Client: A phenylalanine on one of the target's strands offers its ring to my nanobody. The target is PyrI, the regulatory subunit of bacterial aspartate carbamoyltransferase.

Its sequence is: MINVSKLKKGIIIDHIEAGHGFEIYKELHLNDIDDVVVLLKNIPSKKMKQKDLIKIETDMQIDMTVLGLIDPNVTINFVKNGELCKKISLTLPTVVNGIMTCKNPRCITQYEDVKEIKFYLVNEEKKQYRCEYCDAYTTFIEET

My starting nanobody is: EVQLVESGGGLVQAGGSLRLSCVASGIGANLNNMAWYRQPPGNERDWVATIAYRYISYADSVKGRFTVSRDNAKNTLYLQMNSLEPEDTATYYCWDFQRDIWGQGTLVTVSS

Modelled complex:
Amino acid sequence: MINVSKLKKGIIIDHIEAGHGFEIYKELHLNDIDDVVVLLKNIPSKKMKQKDLIKIETDMQIDMTVLGLIDPNVTINFVKNGELCKKISLTLPTVVNGIMTCKNPRCITQYEDVKEIKFYLVNEEKKQYRCEYCDAYTTFIEET
Amino acid sequence: EVQLVESGGGLVQAGGSLRLSCVASGIGANLNNMAWYRQPPGNERDWVATIAYRYISYADSVKGRFTVSRDNAKNTLYLQMNSLEPEDTATYYCWDFQRDIWGQGTLVTVSS
Repeated sequence: MINVSKLKKGIIIDHIEAGHGFEIYKELHLNDIDDVVVLLKNIPSKKMKQKDLIKIETDMQIDMTVLGLIDPNVTINFVKNGELCKKISLTLPTVVNGIMTCKNPRCITQYEDVKEIKFYLVNEEKKQYRCEYCDAYTTFIEET
Repeated sequence: EVQLVESGGGLVQAGGSLRLSCVASGIGANLNNMAWYRQPPGNERDWVATIAYRYISYADSVKGRFTVSRDNAKNTLYLQMNSLEPEDTATYYCWDFQRDIWGQGTLVTVSS
């Protein structure tokens, strides 16, 4: 059992679906911060069998908007003075603007510089969204 | 340092409405990770609502009656309170929960 020290301050992203921790790491740009970041992959979980977990020892604010697209079941724990200060539960967004790109090669957005594209949730279980311009379906994270 | 100042409290009759404001100021001020709490007379602070970036949640006792919003251009967090009940009487506080900074509070009194 790998043992990791408790945070004195910062953010814990818990209950990450196993295998999704690195995607969260990338989308939050955690490689670009100078603070201590710990990614735990495939640790045991009573809730999920296995999970990923990220500990971030930072005073910086991290934009959590994208986390709901990657894994809406995660919990975000804010820690101050070694104690849990606030816990946030996420939900799957019903409308997404400016984060996703359309994957349809015939969509007008492939040929014009469209700054922001709205996507509408059409299947919650598959996390499937519909492009506002061409109605093609896509997901933020590819499933294999 | 960041400072938070609440305003908009006052006396209102049951069934009425109030909008509270929380203005953030100082270097690095923003409203990304905020909550509203309230402290009824003689009681502990109770959670009312949380806004974390685009994620908003409410205590069951206020769902459907209270709405949190923010205006980033004015660095102001709002709590719109509708259908007020005497049990809503409290001092209301805004809280930056990542920085652990509280406002001074604004008193709301709801009369029968």

How do they meet?

Consultant: All structures here are computed, and every verdict on binding is a prediction drawn from them, not a measurement. Numbering runs sequentially along each chain, with no antibody scheme. That ring is the target's Phe78, approached by the binder's CDR1 and CDR3. CDR1 also hydrogen bonds to target Gln61, while CDR2 stretches from target Lys86 to the helix carrying Thr65. This design is our initial reference, meaning the best so far.

Client: What about Ile56→Gln + Ser57→Asp in CDR2?

Consultant: Neither original residue touches the target consistently. Computed binding goes down sharply, and no reliable complex emerges. Lost contacts cannot explain that; the pair may help shape the loop.

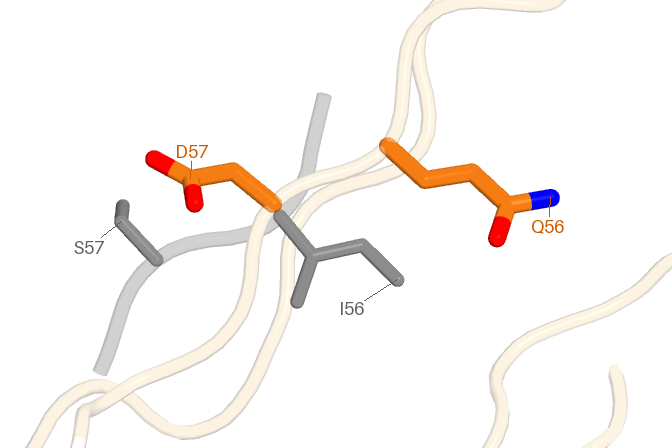
Ile56→Gln + Ser57→Asp, with no target residue near enough to draw; close-ups show old side chains gray, new ones orange and target residues blue. Only one of the repeated predictions is pictured each time, with dashes for its possible hydrogen bonds; the text goes by what most predictions agree on, which may be fewer bonds.

Client: And Tyr53→Leu + Gln98→Asn?

Consultant: Tyr53 in CDR2 rests on target Ile62 and Asp63. Gln98 in CDR3 hydrogen bonds to the target's Met60 backbone and touches Gln61 and Phe78. The mutant is far inferior by the score. Its placement is uncertain, but both side chains shrink and may fall short of their partners.

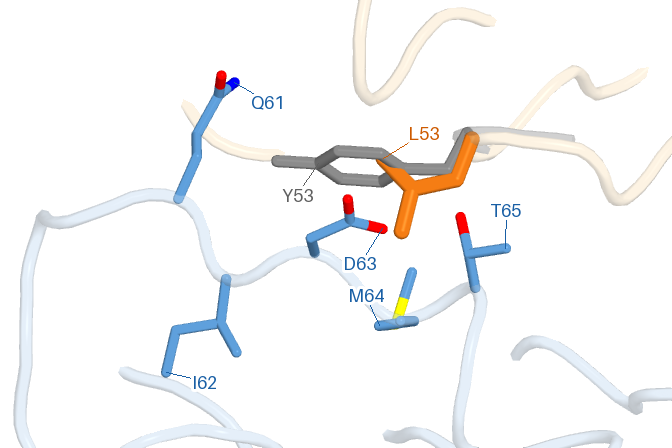
Tyr53→Leu overlaid on the reference, near target Ile62 and Asp63.

Client: What does Gln98→Leu + Arg99→Tyr do?

Consultant: Gln98 has that backbone bond, while Arg99 only grazes target Gln61 and Lys80. These changes are expected to reduce affinity greatly, leaving no dependable pose. Leucine's side chain cannot hydrogen bond, which may contribute.

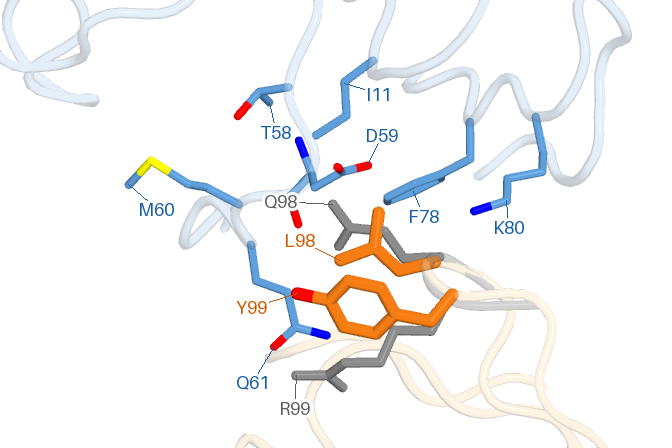
Gln98→Leu + Arg99→Tyr overlaid on the reference, near target Met60, Gln61 and Lys80.

Client: How does Tyr53→His + Phe97→Thr fare?

Consultant: Tyr53 covers target Ile62 and Asp63, and Phe97 in CDR3 lies against Phe78, Lys86 and Ile88. The pair is predicted to be very harmful. No convincing arrangement forms, perhaps because smaller, more polar residues bury less surface.

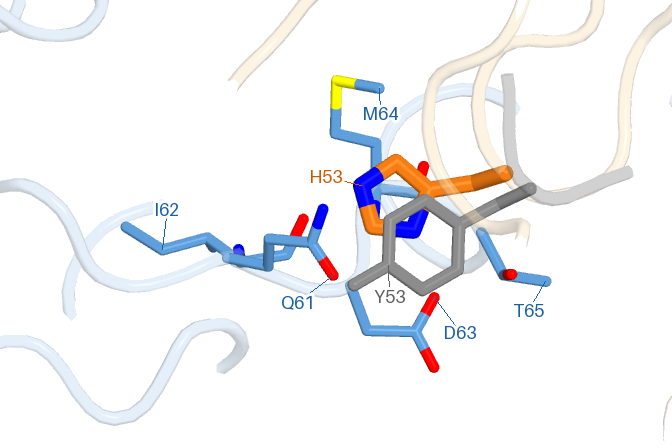
Tyr53→His overlaid on the reference, near target Gln61, Ile62 and Asp63.

Client: Suppose we make Thr50→Trp + Arg54→Ile in CDR2.

Consultant: Thr50 touches and hydrogen bonds to target Lys86, and Arg54 leans on Thr65. Computed binding goes up substantially. Trp50 spans target Phe78, Cys85 and Lys86, while Ile54 meets Thr65 and Pro93. Broader nonpolar packing plausibly outweighs the lost hydrogen bond, though the credit cannot be divided.

The binder's other residues adjust too. Framework Trp47 reaches Lys86, Ala52 reaches Phe78, and Tyr53 adds Met64. Phe97 leaves Lys86 and Ile88, Gln98 leaves Phe78, and Tyr55 bonds to a different stretch of target backbone. This mutant becomes the reference.

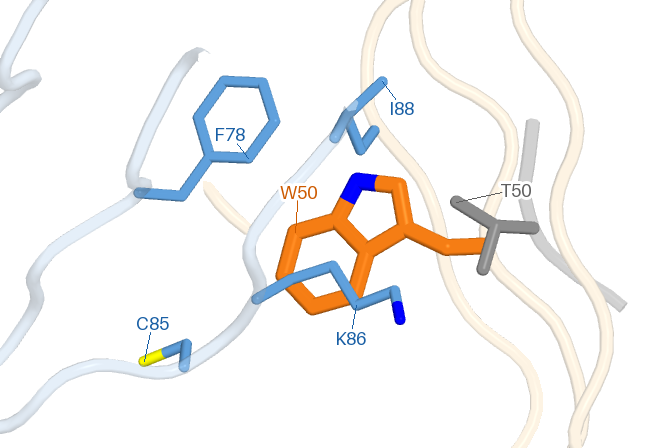
Thr50→Trp beside target Phe78, Cys85, Lys86 and Ile88.

Client: From there, what about Asn32→Leu + Tyr55→Phe?

Consultant: Asn32 in CDR1 hydrogen bonds to target Gln61. Tyr55 in CDR2 contacts Met64, Leu90 and Thr91, bonding to the Thr91 backbone. By the score, the mutant is much inferior. Leu32 merely touches Gln61, and Phe55 lies against Thr65, Gly68, Leu90 and Pro93. Trp50 also loses Phe78 and Cys85. Removing the amide and hydroxyl eliminates their hydrogen bonds, which may let the binder slip.

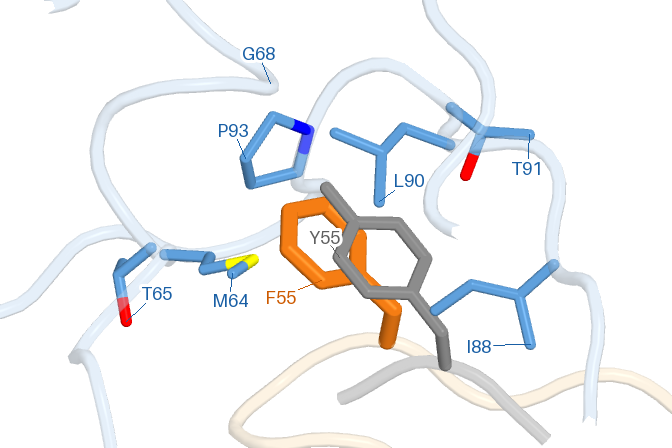
Tyr55→Phe among target Thr65, Gly68, Leu90, Thr91 and Pro93.

Client: And Trp50→Thr + Tyr53→Leu?

Consultant: Trp50 covers target Phe78, Cys85 and Lys86; Tyr53 covers Ile62, Asp63 and Met64. A large reduction in affinity is expected, with no trustworthy pose. Giving up aromatic surface on both patches is a likely cause.

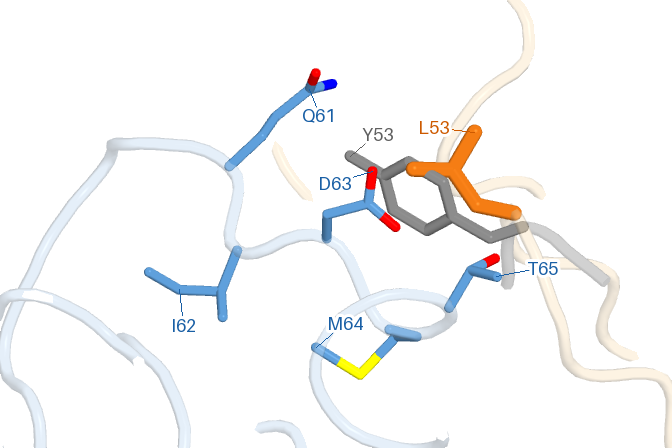
Tyr53→Leu overlaid on the reference, near target Ile62, Asp63 and Met64.

Client: What happens with Tyr55→Trp + Ser57→Lys?

Consultant: Tyr55 holds the target's Thr91 backbone, and Ser57 brushes Lys86 and Ile88. Computed binding goes down steeply. The binder docks differently: Trp55 lies among target residues including Ile11, Leu30 and Ile62 and bonds to the Leu28 backbone, while Lys57 touches Met60. The bulkier pair may not fit the previous arrangement.

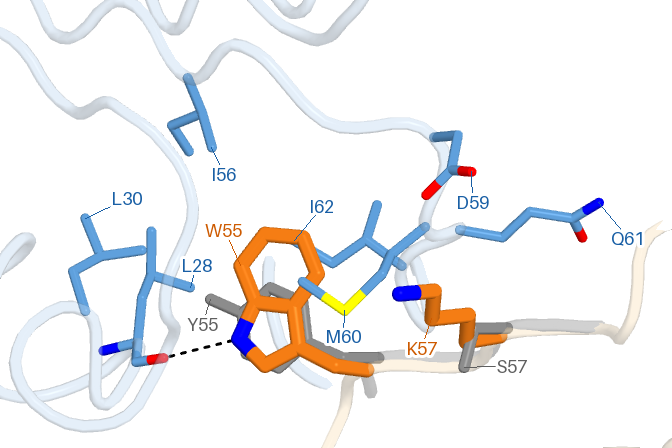
Tyr55→Trp + Ser57→Lys with the reference binder overlaid, near target Leu28, Leu30, Met60 and Ile62.

Client: Take Tyr55→Lys + Ser57→Gly.

Consultant: Tyr55 nestles against target Met64, Leu90 and Thr91, while Ser57 makes only glancing contact. This is predicted to be strongly harmful, and the model finds no settled complex. Lysine brings charge to a largely nonpolar patch, and glycine may loosen the loop.

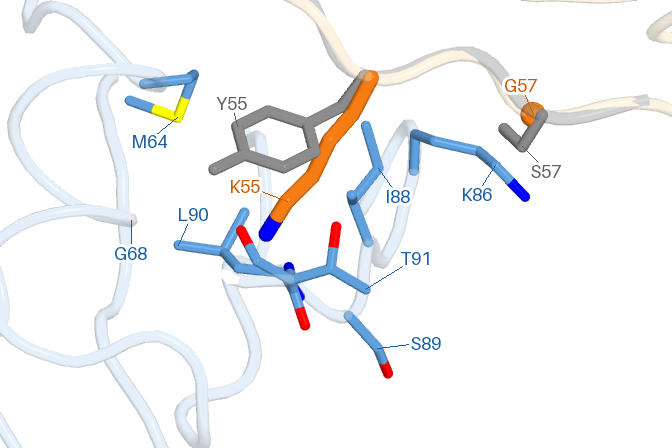
Tyr55→Lys + Ser57→Gly overlaid on the reference, near target Met64, Ile88 and Leu90.

Client: What of Tyr53→Pro + Tyr55→Phe?

Consultant: These tyrosines flank target Met64, one reaching Ile62 and the other Thr91. The mutant is markedly inferior by the score, without a credible pose. Proline may distort CDR2, and phenylalanine lacks tyrosine's hydrogen-bonding hydroxyl.

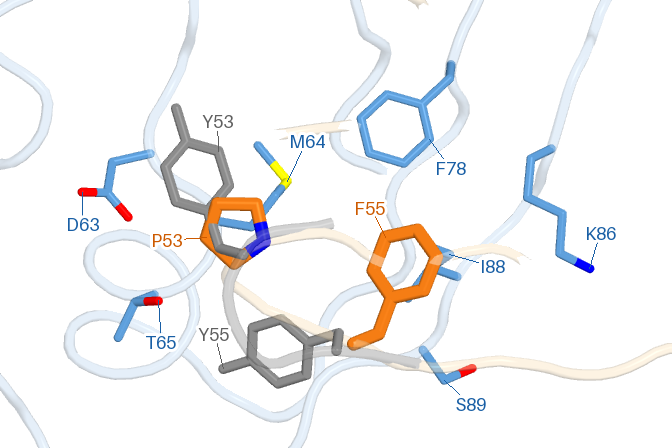
Tyr53→Pro + Tyr55→Phe overlaid on the reference, near target Asp63, Met64 and Thr65.

Client: How about Ile54→Val + Asp100→Tyr?

Consultant: Ile54 touches target Thr65 and Pro93, and Asp100 in CDR3 sits against Lys80. The changes are expected to reduce affinity considerably. The docking is unresolved, but valine has less reach, and tyrosine removes a negative charge beside the lysine. Either could matter.

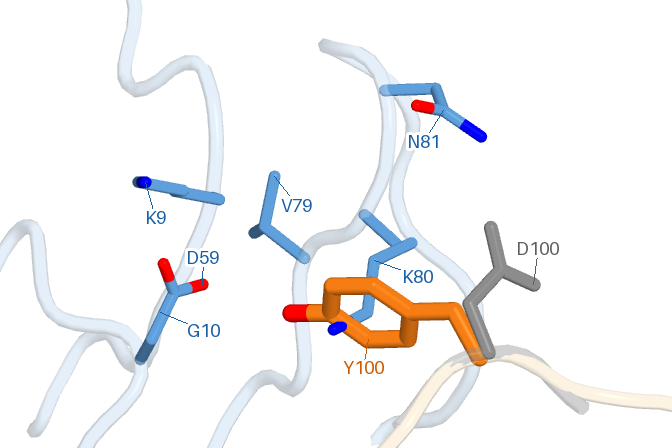
Asp100→Tyr overlaid on the reference, near target Lys9, Lys80 and Asn81.

Client: And Ile54→Phe + Gln98→Asn?

Consultant: Ile54 bridges target Thr65 and Pro93. Gln98 now bonds to the Asp59 and Met60 backbones, touches Gln61, and bonds through its own backbone to Lys80. Computed binding goes down, though less drastically. Phe54 keeps Thr65 but misses Pro93. Asn98 retains those contacts except the Lys80 bond, and the binder's Trp95 loses Cys85. Together, these losses suggest a looser fit.

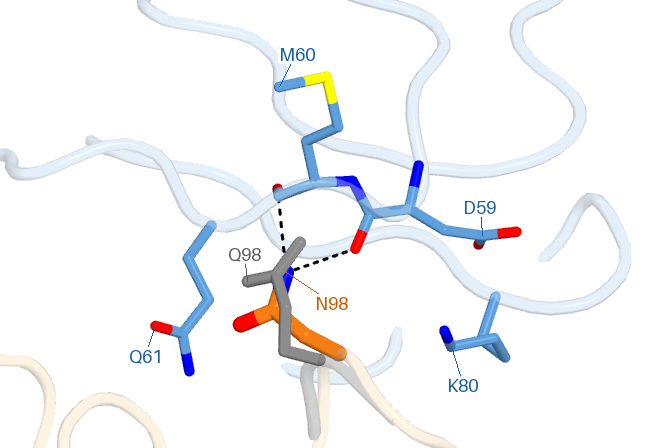
Gln98→Asn beside target Asp59, Met60, Gln61 and Lys80.

Client: What does Ser57→Ala + Phe97→Leu give?

Consultant: Ser57 skims target Lys86 and Ile88. Phe97 lies along Phe78, Val79, Lys80 and Cys85, its backbone bonding to Lys80. The prediction is that the pair is severely harmful, with no clear binding position. Leucine may fill that space less well than a flat ring, although Ser57 could matter too.

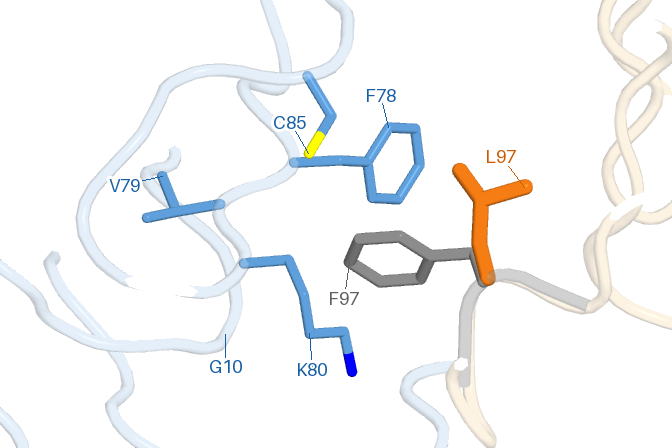
Phe97→Leu overlaid on the reference, near target Phe78, Val79, Lys80 and Cys85.

Client: And Asn30→Asp + Phe97→Trp?

Consultant: Asn30 in CDR1 hydrogen bonds to target Gln61, and Phe97 occupies that spot between Phe78 and Cys85. The changes are expected to enhance affinity. Asp30 keeps the Gln61 bond, Trp97 preserves the old contacts while adding Gly10, and the binder's Tyr53 gains a hydrogen bond to Gln61. The larger ring probably fills the space more fully, but Asp30 may share the credit. This mutant is now the reference.

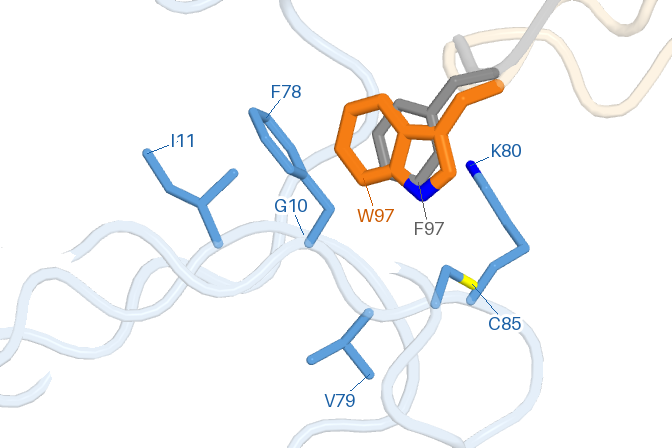
Phe97→Trp beside target Gly10, Phe78, Lys80 and Cys85.

Client: Against that, how is Tyr53→Lys + Tyr55→Lys?

Consultant: Tyr53 bonds to target Gln61 and covers Ile62 through Met64, while Tyr55 reaches Leu90 and Thr91. The mutant is far inferior by the score and cannot be placed reliably. Flexible, charged chains seem poor substitutes for rings around Met64.

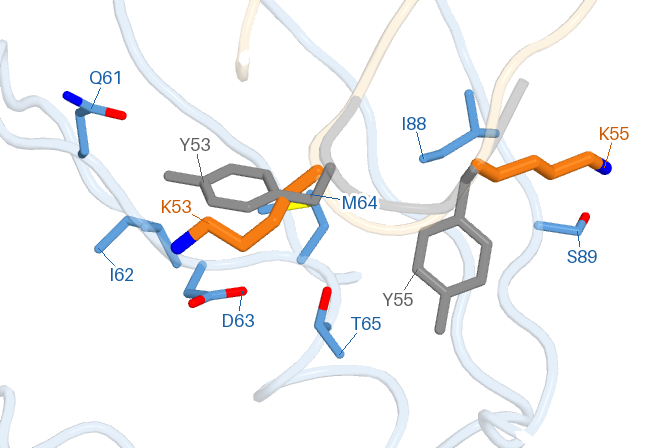
Tyr53→Lys + Tyr55→Lys overlaid on the reference, near target Gln61, Asp63 and Met64.

Client: What about Tyr53→His + Tyr55→Glu?

Consultant: Both tyrosines contact target Met64, with hydrogen bonds to Gln61 and the Thr91 backbone respectively. Computed binding goes down heavily, and the pose is indeterminate. Histidine offers less reach, and glutamate would be costly to bury beside Leu90.

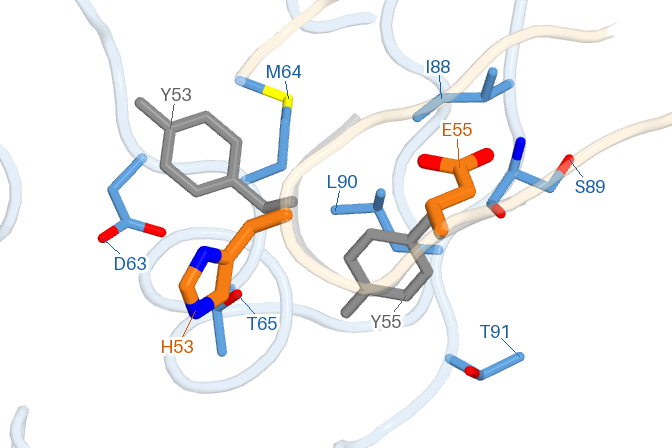
Tyr53→His + Tyr55→Glu overlaid on the reference, near target Asp63, Met64 and Leu90.

Client: Consider Ala52→Asn + Tyr55→Trp.

Consultant: Ala52 in CDR2 sits against target Phe78, and Tyr55 against Met64, Leu90 and Thr91. The pair is predicted to be very harmful. The binder shifts so that both new residues bond to the target's Thr65 backbone, with Trp55 touching Gly68, Leu69 and Pro93. Crowding at either position may force the move.

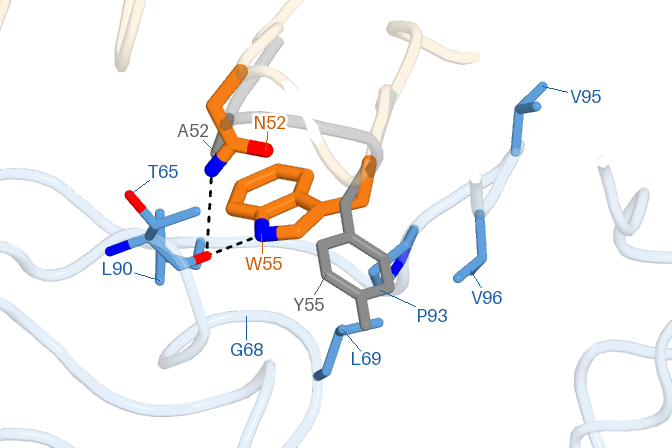
Ala52→Asn + Tyr55→Trp with the reference binder overlaid, near target Thr65, Gly68, Leu69 and Pro93.

Client: And Ala52→Ser + Gln98→Asp?

Consultant: Ala52 meets target Phe78, while Gln98 bonds to the Asp59 and Met60 backbones. A major reduction in affinity is expected, and no firm pose appears. Aspartate cannot donate hydrogen bonds as an amide does and may be repelled by Asp59. Serine also adds polarity beside the ring.

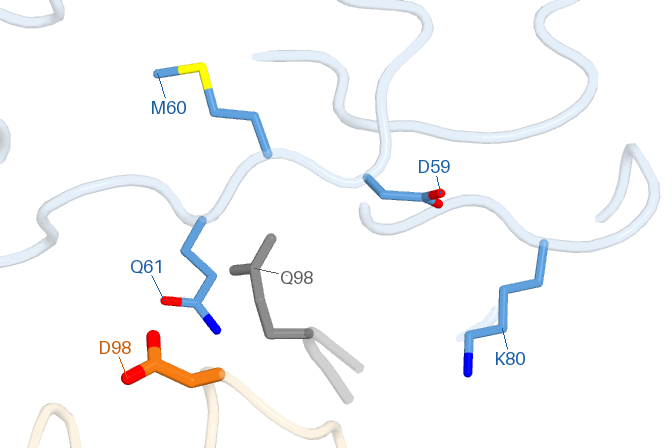
Gln98→Asp overlaid on the reference, near target Asp59, Met60, Gln61 and Lys80.

Client: Which design comes out on top?

Consultant: The one carrying Asn30→Asp + Thr50→Trp + Arg54→Ile + Phe97→Trp. It is far superior to the start by the score, and its interface is modelled with confidence.

Its sequence is: EVQLVESGGGLVQAGGSLRLSCVASGIGADLNNMAWYRQPPGNERDWVAWIAYIYISYADSVKGRFTVSRDNAKNTLYLQMNSLEPEDTATYYCWDWQRDIWGQGTLVTVSS

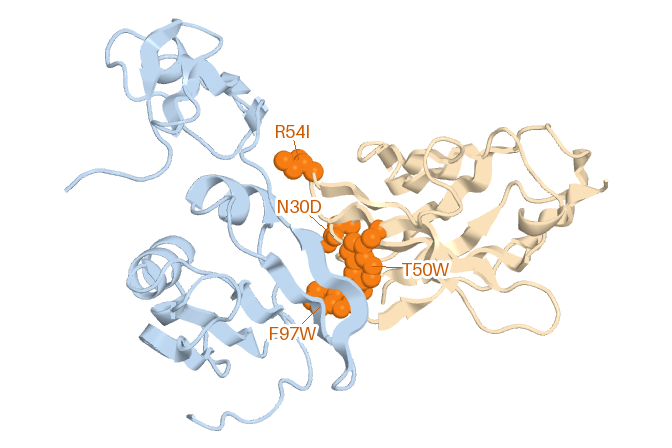
The whole final complex, with the target pale blue, the binder pale orange and side chains that differ from the start as orange spheres.

Client: So what does this target want from a binder?

Consultant: The predictions favor broad aromatic packing edged by hydrogen bonds, though every change came paired, so individual preferences are inferences. Around target Phe78, Cys85 and Lys86, they favor tryptophans at binder positions 50 and 97, with a small alanine at 52. Along Met64, Thr65 and the Leu90 to Pro93 loop, they favor isoleucine at 54 between tyrosines at 53 and 55, which both pack and hydrogen bond.

The loop from Asp59 to Gln61 suits polar partners: Asp30 and Asn32 for Gln61, and Gln98 for the backbone. Asp100 complements target Lys80.

The predictions argue against shrinking the aromatic residues, replacing either tyrosine even with another ring, or giving up the amide at 98. They also counsel caution at binder positions 56 and 57, where every mutant loses computed binding despite the original residues making little contact.